Tuning an antibody Fv against an AMIN domain-containing protein

The target was an AMIN domain-containing protein from Bdellovibrionota, possibly just one domain of the full protein. All structures were modelled, and each mutation's effect was judged from the predicted interface rather than measured.

Target sequence: MRIRANGPSLAIMLVIGLTVTAEANITADKVHTVDTKKTNAYIDDGLFVGGDQAVDDVIVRGVRRAPNPGYERIVIDLEGNRNGEPLAIPRPPFYQVAVTPEEKRIVFTIWGKPKLDFDSRKVVALFKKSKIVKNIQLFPRLDEDTWIMVLELKGSTPVEVFELTNPVRIISDIRTDKVKN

Starting Fv, 237 residues: VH: EVQLVESGGDLVKPGGSLKLSCAASGFTFSKYWMSWVRQTPDKRLEWVATIIGDGSLIYYPDTVKGRFTISRDNAKNTLYLQMSSLKSEDTAMYYCTRKHKHRRRPTGALDYWGQGTSVTVSS VL: NIMMTQSPSSLAVSAGEKVTMNCKSSQSLLAGSSQTNFLAWYQQKPGQSPKLLIYWASTRYSGVPDRFTGSGSGTDFTLTISSVQTEDLAVYYCHQTLDQKKLTFGGGTKLEIK

Predicted structure:
Amino acid sequence: MRIRANGPSLAIMLVIGLTVTAEANITADKVHTVDTKKTNAYIDDGLFVGGDQAVDDVIVRGVRRAPNPGYERIVIDLEGNRNGEPLAIPRPPFYQVAVTPEEKRIVFTIWGKPKLDFDSRKVVALFKKSKIVKNIQLFPRLDEDTWIMVLELKGSTPVEVFELTNPVRIISDIRTDKVKN
Amino acid sequence: EVQLVESGGDLVKPGGSLKLSCAASGFTFSKYWMSWVRQTPDKRLEWVATIIGDGSLIYYPDTVKGRFTISRDNAKNTLYLQMSSLKSEDTAMYYCTRKHKHRRRPTGALDYWGQGTSVTVSS
Amino acid sequence: NIMMTQSPSSLAVSAGEKVTMNCKSSQSLLAGSSQTNFLAWYQQKPGQSPKLLIYWASTRYSGVPDRFTGSGSGTDFTLTISSVQTEDLAVYYCHQTLDQKKLTFGGGTKLEIK
């Protein structure tokens, strides 16, 4: 089939192909190494593993929440720490994110002896507006070397975790259009 | 010196209950994740339970979920395993184990194992 | 769950010989750009509890002799004993440490000394 450059027929053929590939995909993998960009590869029961074992002594600058069409985005902001001063780091420290549908929760475990530097009251207030997160536990459960954050969900739903750099962020996209009570 | 000493292993009948204890010393107990690992008569190692330092998160395999309860008393430096509805398949040497850290980085390995306590489930 | 397979199940060698044993995982144990492989090896001598030999696939635990070498990456790992000594009679286990909450061990390799 020949497509002419000036016709909308070429644009229609390309648009149809692009629109078919935009959906969230739920993978069968139980343990998934985190990507450095959004890939739309979601897990409804399992574990994400990411970060860099060599990264240590980080500061958690914030936990943010933003609604999006079909999902809610949670962002953990991270910085390095050198003698009390902020330092750019290439990646998060080693972390894991457990998605457990039977318990309707997401558990973030972040190693590297993170220090928390954010107003917990402001973060809790942001989550009061959430359509999927029922409760957030921010109180540090430090085993000397770890910080654990728990999101209790209103229902079980697929999650994607990926990380970005410059600045370093751990991003969790929680589907709002696939919730199971 | 780091020490983990298990106790409470016994011969019990199927359907019975038993509580294991592990006394920890020589380290700051509350700062470490702890696990129970059992060794069956065929010498296979099988994970039984994991508990984080403050006791607030706990993990089990399906083989023991609902029958076994791990707990810790950080004031007494003691780890526990409450076992109920015991089956012959639960016959094993039960080890108390500590999660290893290298320069505060998690390795996931188990650097100290107790001597074990023997549990036999038999009619 | 991450499945762990060890081979051979047993072997016998003379003192002074080189020994190699293998561990395979059902998925990669290499985490991110750090090139860290989350695999541990344990030694269990007769009548004793297991002892940690190697973590992160190739890092010797404190007090482990230089004759013990861990190697491999991804899904395929090797424990090598360069010159076996009589006290090395043991069962050797591998353990995936990528999932730090749910533990999975290999079936073991029994080393006998002729």
């Amino acid at each position: 089939m020949r497509i002419r450059a000036n016709g909308p027929s070429l644009a229609i053929m390309l648009v149809i192909g692009l629109t078919v590939t935009a959906e969230a995909n739920i993978t069968a993998d139980k343990v998934h190494t985190v990507d450095t960009k959004k890939t739309n590869a979601y897990i409804d029961d399992g574990l994400f593993v990411g970060g860099d074992q060599a990264v240590d002594d980080v500061i958690v600058r914030g936990v943010r929440r933003a609604p999006n069409p079909g999902y809610e985005r949670i962002v953990i902001d991270l910085e390095g720490n050198r003698n009390g001063e902020p330092l750019a780091i290439p990646r998060p420290p080693f972390y894991q994110v457990a998605v457990t549908p039977e318990e309707k929760r997401i558990v973030f475990t972040i190693w590297g002896k993170p220090k928390l530097d954010f107003d917990s009251r402001k973060v809790v207030a942001l989550f009061k507006k959430s359509k999927i997160v029922k409760n957030i536990q921010l109180f540090p459960r430090l085993d000397e070397d770890t910080w654990i954050m728990v999101l209790e969900l209103k229902g079980s739903t697929p999650v994607e975790v990926f990380e970005l750099t410059n600045p370093v962020r751990i991003i969790s996209d929680i589907r709002t259009d696939k919730v199971k009570n | 010196e780091v020490q983990l000493v298990e106790s409470g292993g016994d011969l019990v009948k199927p359907g019975g209950s038993l509580k294991l204890s592990c006394a920890a010393s020589g380290f700051t107990f509350s700062k470490y994740w702890m696990s129970w690992v059992r060794q069956t008569p065929d010498k296979r190692l099988e994970w039984v339970a994991t508990i984080i330092g403050d006791g607030s998160l706990i993990y089990y395999p399906d083989t023991v979920k609902g029958r076994f309860t791990i707990s810790r008393d950080n004031a007494k430096n003691t780890l526990y395993l409450q076992m109920s509805s015991l089956k012959s398949e639960d016959t094993a040497m039960y080890y108390c184990t500590r999660k290893h850290k290298h320069r505060r980085r998690p390795t996931g390995a188990l650097d100290y194992w107790g001597q074990g306590t023997s549990v036999t489930v038999s009619s | 769950n991450i499945m762990m397979t060890q081979s051979p199940s047993s072997l016998a060698v003379s003192a002074g010989e080189k020994v190699t044993m293998n561990c395979k995982s059902s998925q990669s144990l290499l985490a991110g750009s750090s090139q860290t492989n989350f695999l541990a090896w344990y030694q269990q001598k007769p009548g004793q509890s297991p002892k940690l030999l190697i973590y992160w696939a190739s890092t010797r635990y404190s007090g482990v002799p230089d004759r013990f070498t861990g190697s491999g990456s991804g899904t395929d790992f090797t424990l090598t004993i360069s010159s076996v000594q009589t006290e090395d009679l043991a069962v050797y286990y591998c353990h995936q440490t990528l999932d730090q909450k749910k533990l999975t061990f290999g079936g073991g390799t029994k080393l006998e000394i002729k």

Numbering runs sequentially along each chain, not by an antibody scheme. Binder residues are marked VH or VL, and all others belong to the target.

In the starting model, CDR-L3 lay across the target's strands. VL Leu98 rested on Val49 and made a backbone hydrogen bond to Gln96, while VL Asp99, Gln100 and Lys101 met Leu47, Trp111 and Thr109, respectively. CDR-L1 reached Val31, Gln53, Arg91 and Phe94. In CDR-H3, VH Pro106 sat against Phe94 and Trp111, and VH Lys101 formed a salt bridge with Asp145. VH Trp33 and Leu57 covered Thr109 and Ile148. Each design was made from, and compared with, the best one so far, called the parent.

Design 1. With VL L98K, predicted affinity decreased sharply. The CDR-L3 leucine had provided a nonpolar contact with target Val49 and a backbone hydrogen bond to Gln96. With lysine, the model could not place the Fv reliably, so there were no new contacts to read. A likely explanation is the cost of putting a charge against a hydrophobic surface. The starting design remained the parent.

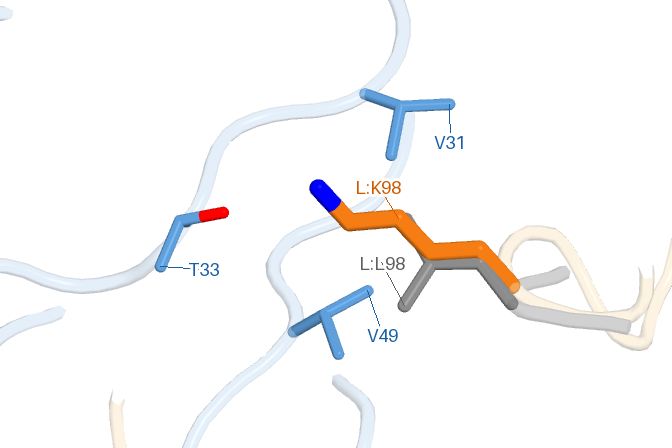
VL L98K, laid onto the parent's pose near target Val31, Thr33 and Val49, with the old side chain gray, the new one orange and target residues blue. The close-ups each come from a single predicted structure, whose polar contacts are dashed; only those that persist from model to model count as bonds in the text.

Design 2. VL S33G was expected to be a stronger binder. The CDR-L1 serine had touched and hydrogen-bonded to target Arg91, whereas glycine made a backbone-to-backbone hydrogen bond with Gly51. Next door, VL Ser34 gained a hydrogen bond to Asp52, and further off VH Ile52 met Leu142 and VL Gln100 met Gln96. Glycine has no side chain and allows unusual backbone angles, which may have let the two loops fit more closely. This design became the parent.

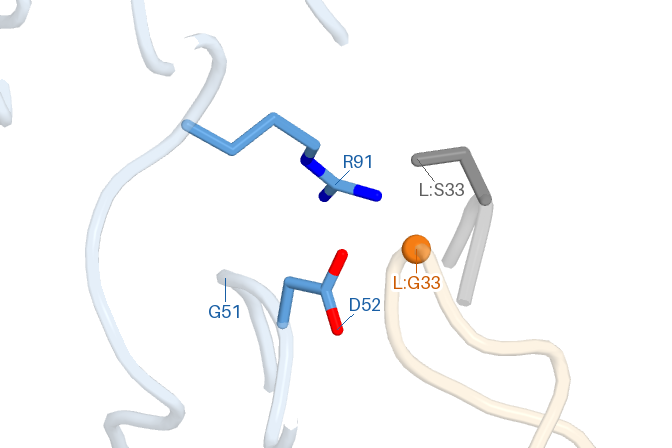
VL S33G with target Gly51, Asp52 and Arg91.

Design 3. VL Q100I increased predicted affinity. In CDR-L3, the glutamine had lain against target Gln96 and Trp111. Isoleucine kept both, reached Thr109 and added a backbone hydrogen bond to Gln96. A branched, nonpolar side chain plausibly suited the tryptophan ring and threonine methyl better than an amide did. VL Lys101 exchanged its hydrogen bond to Thr109 for contact with Gly46. In CDR-H2, VH Ile52 left Leu142, but VH Leu57 met Val107 and the VH Ile58 backbone bonded to target Arg105. The mutation was carried forward alongside VL S33G.

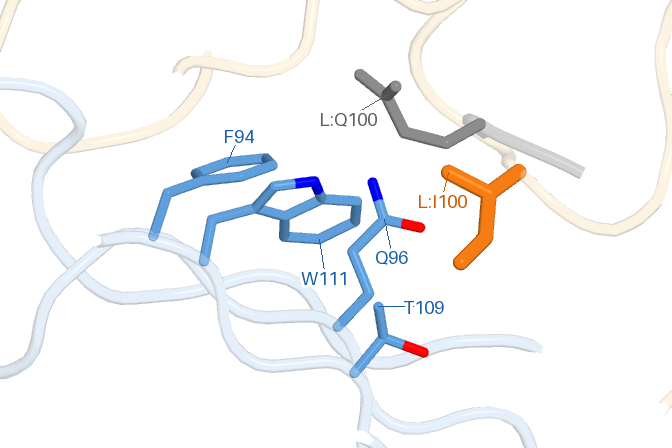
VL Q100I among target Phe94, Gln96, Thr109 and Trp111.

Design 4. VL L98F was expected to be a much weaker binder. Phenylalanine still touched target Val31 and Val49, as the parent's leucine did, but the backbone hydrogen bond to Gln96 disappeared. So did the contact of VH Trp33 with Thr109 and the hydrogen bond from VL Ser34 to Asp52. Being hydrophobic was evidently not enough here, and the larger, rigid ring may have disturbed how the Fv was seated. Leucine stayed.

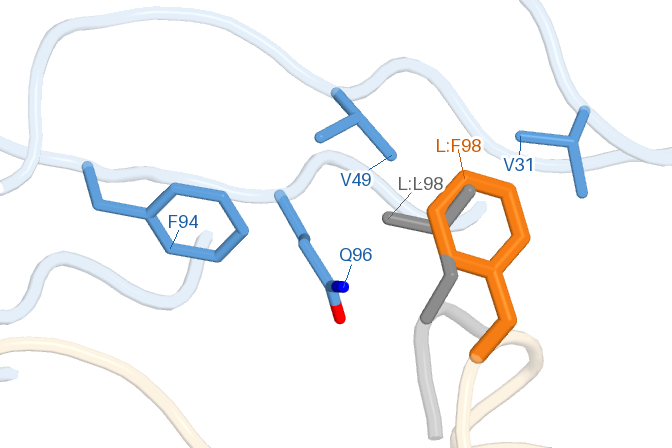
VL L98F beside target Val31, Val49, Phe94 and Gln96.

Design 5. VL G33S/K101F left predicted affinity about the same. The restored serine lost the backbone bond to target Gly51 and only grazed that loop and Arg91. In CDR-L3, the lysine had formed a salt bridge with Asp45 and touched Gly46, Leu47 and Ala98; phenylalanine lay on Ala98 and Val107 instead. VH Arg103 gained a salt bridge with Asp56 and VH Leu57 reached target Arg105 and Val150, while VH Trp33 left Thr109 and VH Arg104 left Lys113. Since glycine had outperformed serine earlier, the phenylalanine may have offset a loss, but it was never tested alone. Neither mutation was kept.

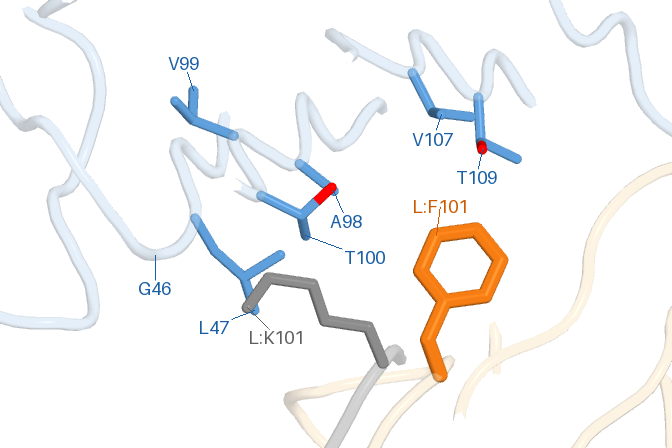
VL K101F with target Gly46, Leu47, Ala98, Val99, Thr100, Val107 and Thr109.

Design 6. Predicted affinity was essentially unchanged by VH G55E. Neither glycine nor glutamate at this CDR-H2 position made a lasting contact with the target, so the added charge probably had little to attract or repel. The parent was retained.

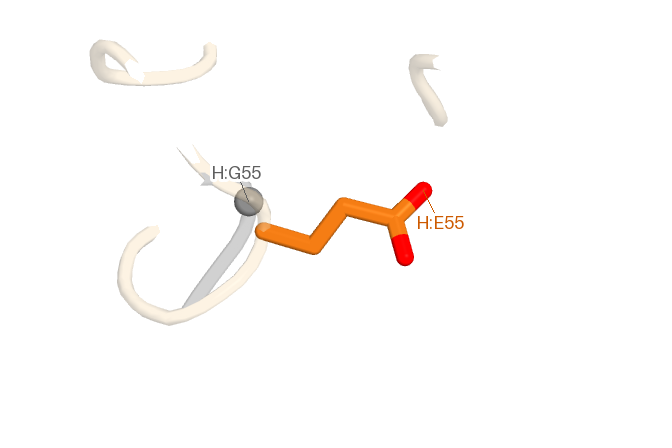
VH G55E, with no target residue close enough to be drawn.

Design 7. VH R104Q was expected to bind about as well as the parent. The CDR-H3 arginine had formed salt bridges with target Asp56 and Asp57 and touched Asp145, but it also lay against the positively charged Lys113. Glutamine kept only the Asp145 contact. Losing attraction and repulsion together may have balanced out, and exposed salt bridges often contribute little because water competes for the charges. Arginine was kept.

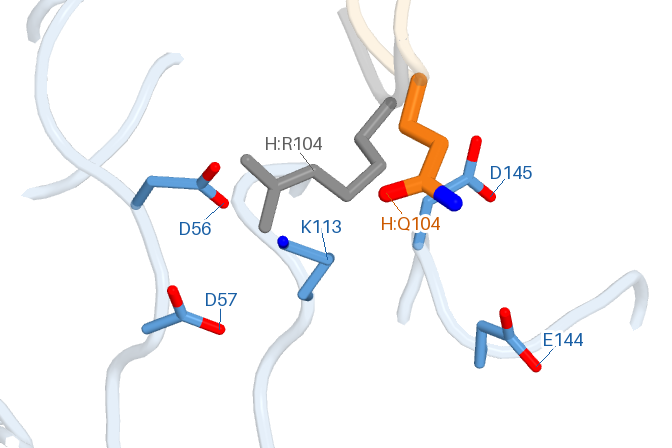
VH R104Q near target Asp56, Asp57, Lys113, Glu144 and Asp145.

Design 8. Predicted affinity decreased with VH S56N/VL D99T. In CDR-H2, asparagine rested on target Phe139, which the serine had only brushed. In CDR-L3, threonine kept the aspartate's contact with Leu47 but lost Val31. Elsewhere, VH Trp33 left Thr109, although VH Ile52 met Leu142, VL Lys102 paired with Asp29 and VH Arg104 moved away from the charge of Lys113. The lost nonpolar contacts may have outweighed these gains, but the decrease could not be assigned to either mutation. Both were dropped.

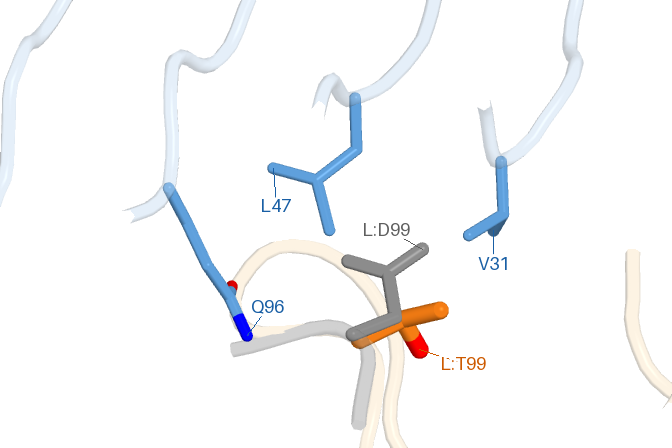
VL D99T with target Val31, Leu47 and Gln96.

Design 9. The pair VH R104E/VL G33N gave a design expected to be a weaker binder. Glutamate still touched target Lys113 and Asp145, but lost the salt bridges and put a negative charge in a largely acidic region. Asparagine touched Arg91 in place of glycine's backbone bond to Gly51. VL Ser34 also lost its hydrogen bonds to Asp52, and VH Ile58 its bond to target Arg105, while VH Ile52 gained Leu142. Charge repulsion, a displaced CDR-L1 or both could have been responsible. The parent stood.

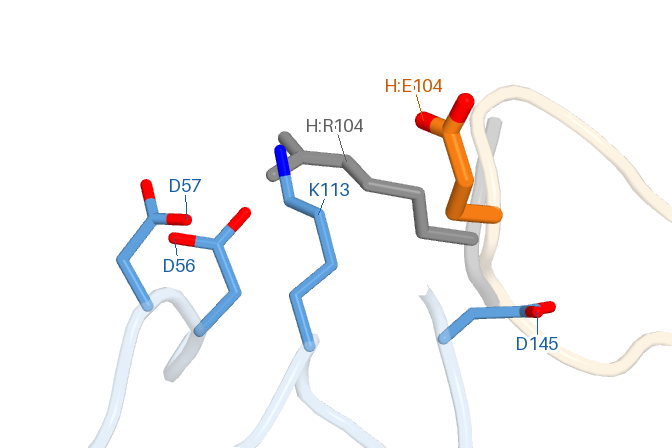
VH R104E near target Asp56, Asp57, Lys113 and Asp145.

Design 10. VL T36S made no appreciable difference to predicted affinity. The CDR-L1 threonine had hydrogen-bonded to target Gln53, which serine scarcely reached. VL Lys101 gained hydrogen bonds to the backbones of Gly46 and Val99, and VH Arg104 lost its salt bridge with Asp56. The threonine's bond seemed dispensable, or was compensated elsewhere. The mutation was not adopted.

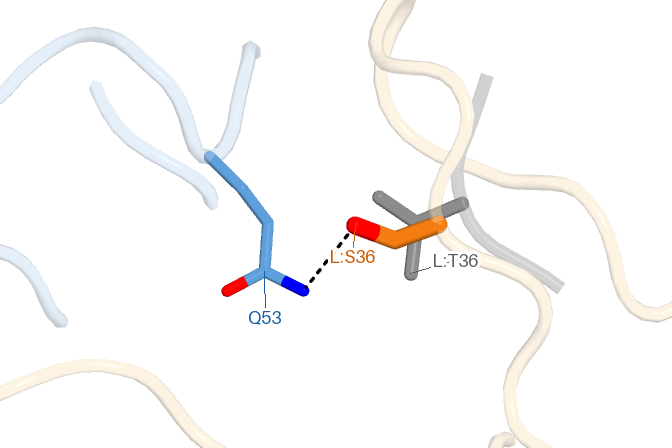
VL T36S beside target Gln53.

Design 11. VH R104K/VL L98E caused a large decrease in predicted affinity. No dependable pose emerged to compare with the arginine's salt bridges or the leucine's contacts with target Val31, Val49 and Gln96. Lysine preserved the charge at a position that had tolerated even glutamine, whereas glutamate brought a charge to the hydrophobic site where lysine had fared badly. VL L98E was therefore the likelier cause, though it was not isolated. Both mutations were discarded.

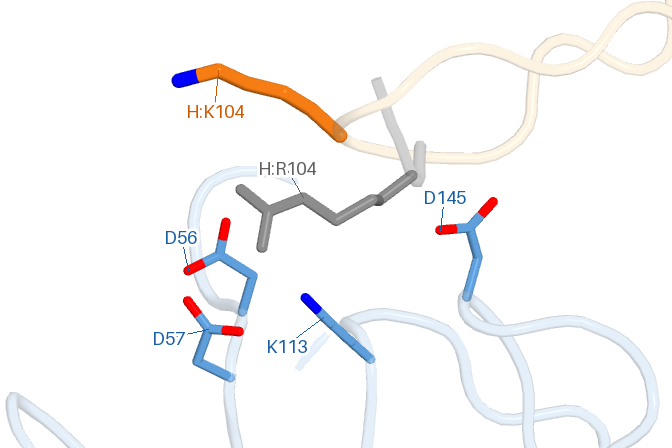
VH R104K, laid onto the parent's pose near target Asp56, Asp57, Lys113 and Asp145.

Design 12. Predicted affinity increased with VH H102R/VL D99N. The CDR-H3 position made no stable target contact as either histidine or arginine. In CDR-L3, asparagine touched target Val31 and Leu47 just as aspartate had, and nearby VL Lys101 gained hydrogen bonds to Thr100 and the Val99 backbone. A neutral amide may have cost less to place against nonpolar residues, and arginine may have been drawn at a distance to the acidic loops. The contacts did not settle which mattered. Both mutations entered the new parent.

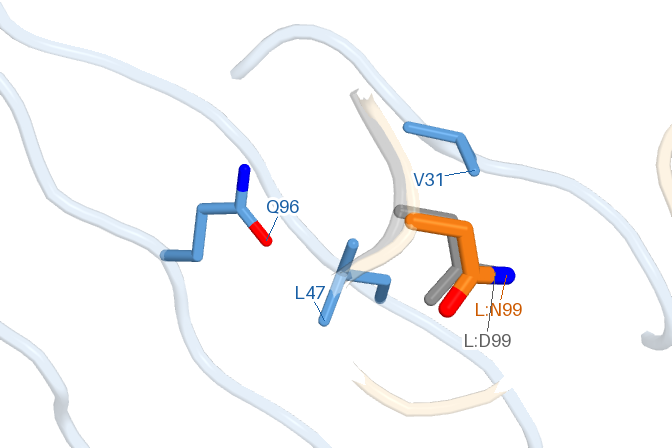
VL D99N with target Val31, Leu47 and Gln96.

Design 13. With VL T36I, predicted affinity held roughly steady. Isoleucine replaced the threonine's hydrogen bond to target Gln53 with simple packing, and VL Ala31 came into contact with Phe94. As with serine, the result suggested that this hydrogen bond was not essential. Threonine remained.

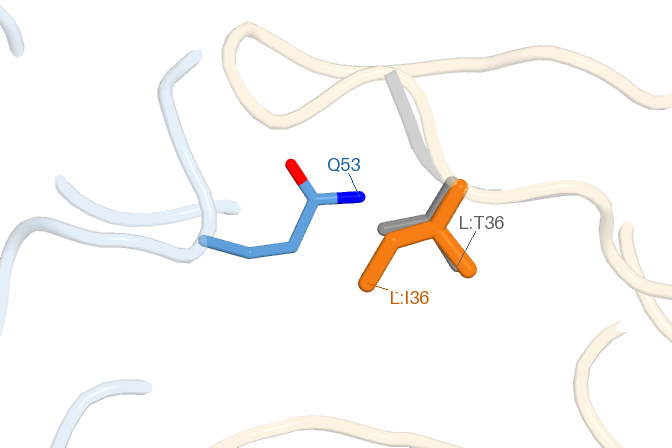
VL T36I beside target Gln53.

Design 14. VL A31L/L98W was expected to be a far weaker binder. In CDR-L1, leucine lost the alanine's backbone hydrogen bond to target Gln53 and only skimmed Thr33, Val49, Gln53 and Phe94. Tryptophan kept the contacts with Val31 and Val49 and, unlike phenylalanine, the bond to Gln96. VL Gln27 lost its bond to the Val31 backbone and VH Arg105 left Gln53, although VL Thr36 packed against Gln53, VH Leu57 reached Val150 and VH Asp62 moved away from the like-charged Glu102. Two larger side chains near Val49 may have crowded the site, but their effects could not be separated. Neither was kept.

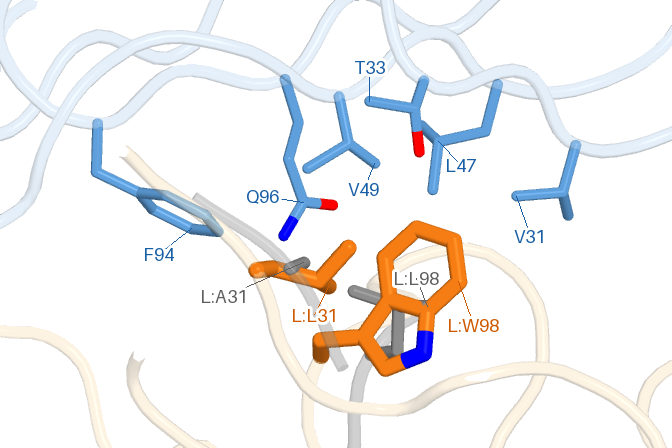
VL A31L/L98W among target Val31, Thr33, Leu47, Val49, Phe94 and Gln96.

The best design overall was design 12, carrying VH H102R and VL S33G/D99N/Q100I. Its interface was modelled with confidence, and it was expected to be a much stronger binder than the starting Fv.

Final sequence: VH: EVQLVESGGDLVKPGGSLKLSCAASGFTFSKYWMSWVRQTPDKRLEWVATIIGDGSLIYYPDTVKGRFTISRDNAKNTLYLQMSSLKSEDTAMYYCTRKHKRRRRPTGALDYWGQGTSVTVSS VL: NIMMTQSPSSLAVSAGEKVTMNCKSSQSLLAGGSQTNFLAWYQQKPGQSPKLLIYWASTRYSGVPDRFTGSGSGTDFTLTISSVQTEDLAVYYCHQTLNIKKLTFGGGTKLEIK

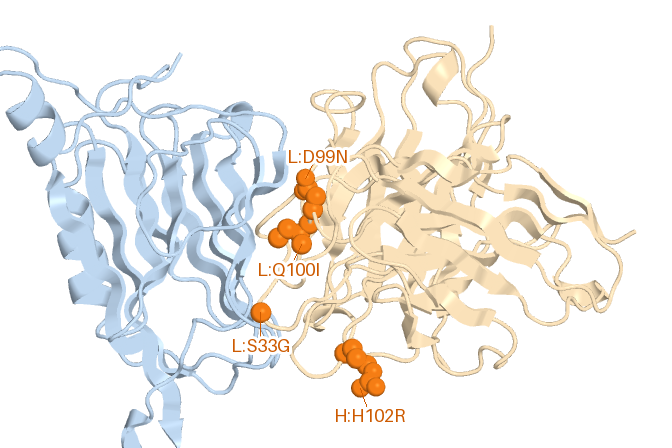
The whole final complex, with the target pale blue, the binder pale orange and side chains that differ from the start as orange spheres.

For this target, the predictions favored a close-fitting CDR-L3 on the strands. Leucine at VL 98, against Val31 and Val49, was the choice to preserve, since every design with a charged or aromatic replacement lost much predicted affinity. VL 100 did better with nonpolar isoleucine against Gln96 and Trp111. Asparagine at VL 99 was favored together with arginine at VH 102, though neither was tested alone. In CDR-L1, glycine at VL 33 suited a backbone approach to the target's Gly51 to Gln53 loop. VH Trp33, Leu57 and Pro106 supplied further nonpolar contacts but were never varied.

The models were more forgiving at VH 55 and VL 36, and accepted arginine or glutamine at VH 104. Above all, they argued against charge or extra bulk at VL 98. With less certainty, because the mutations came in pairs, they also discouraged an acid at VH 104 and larger side chains at VL 31 and VL 33.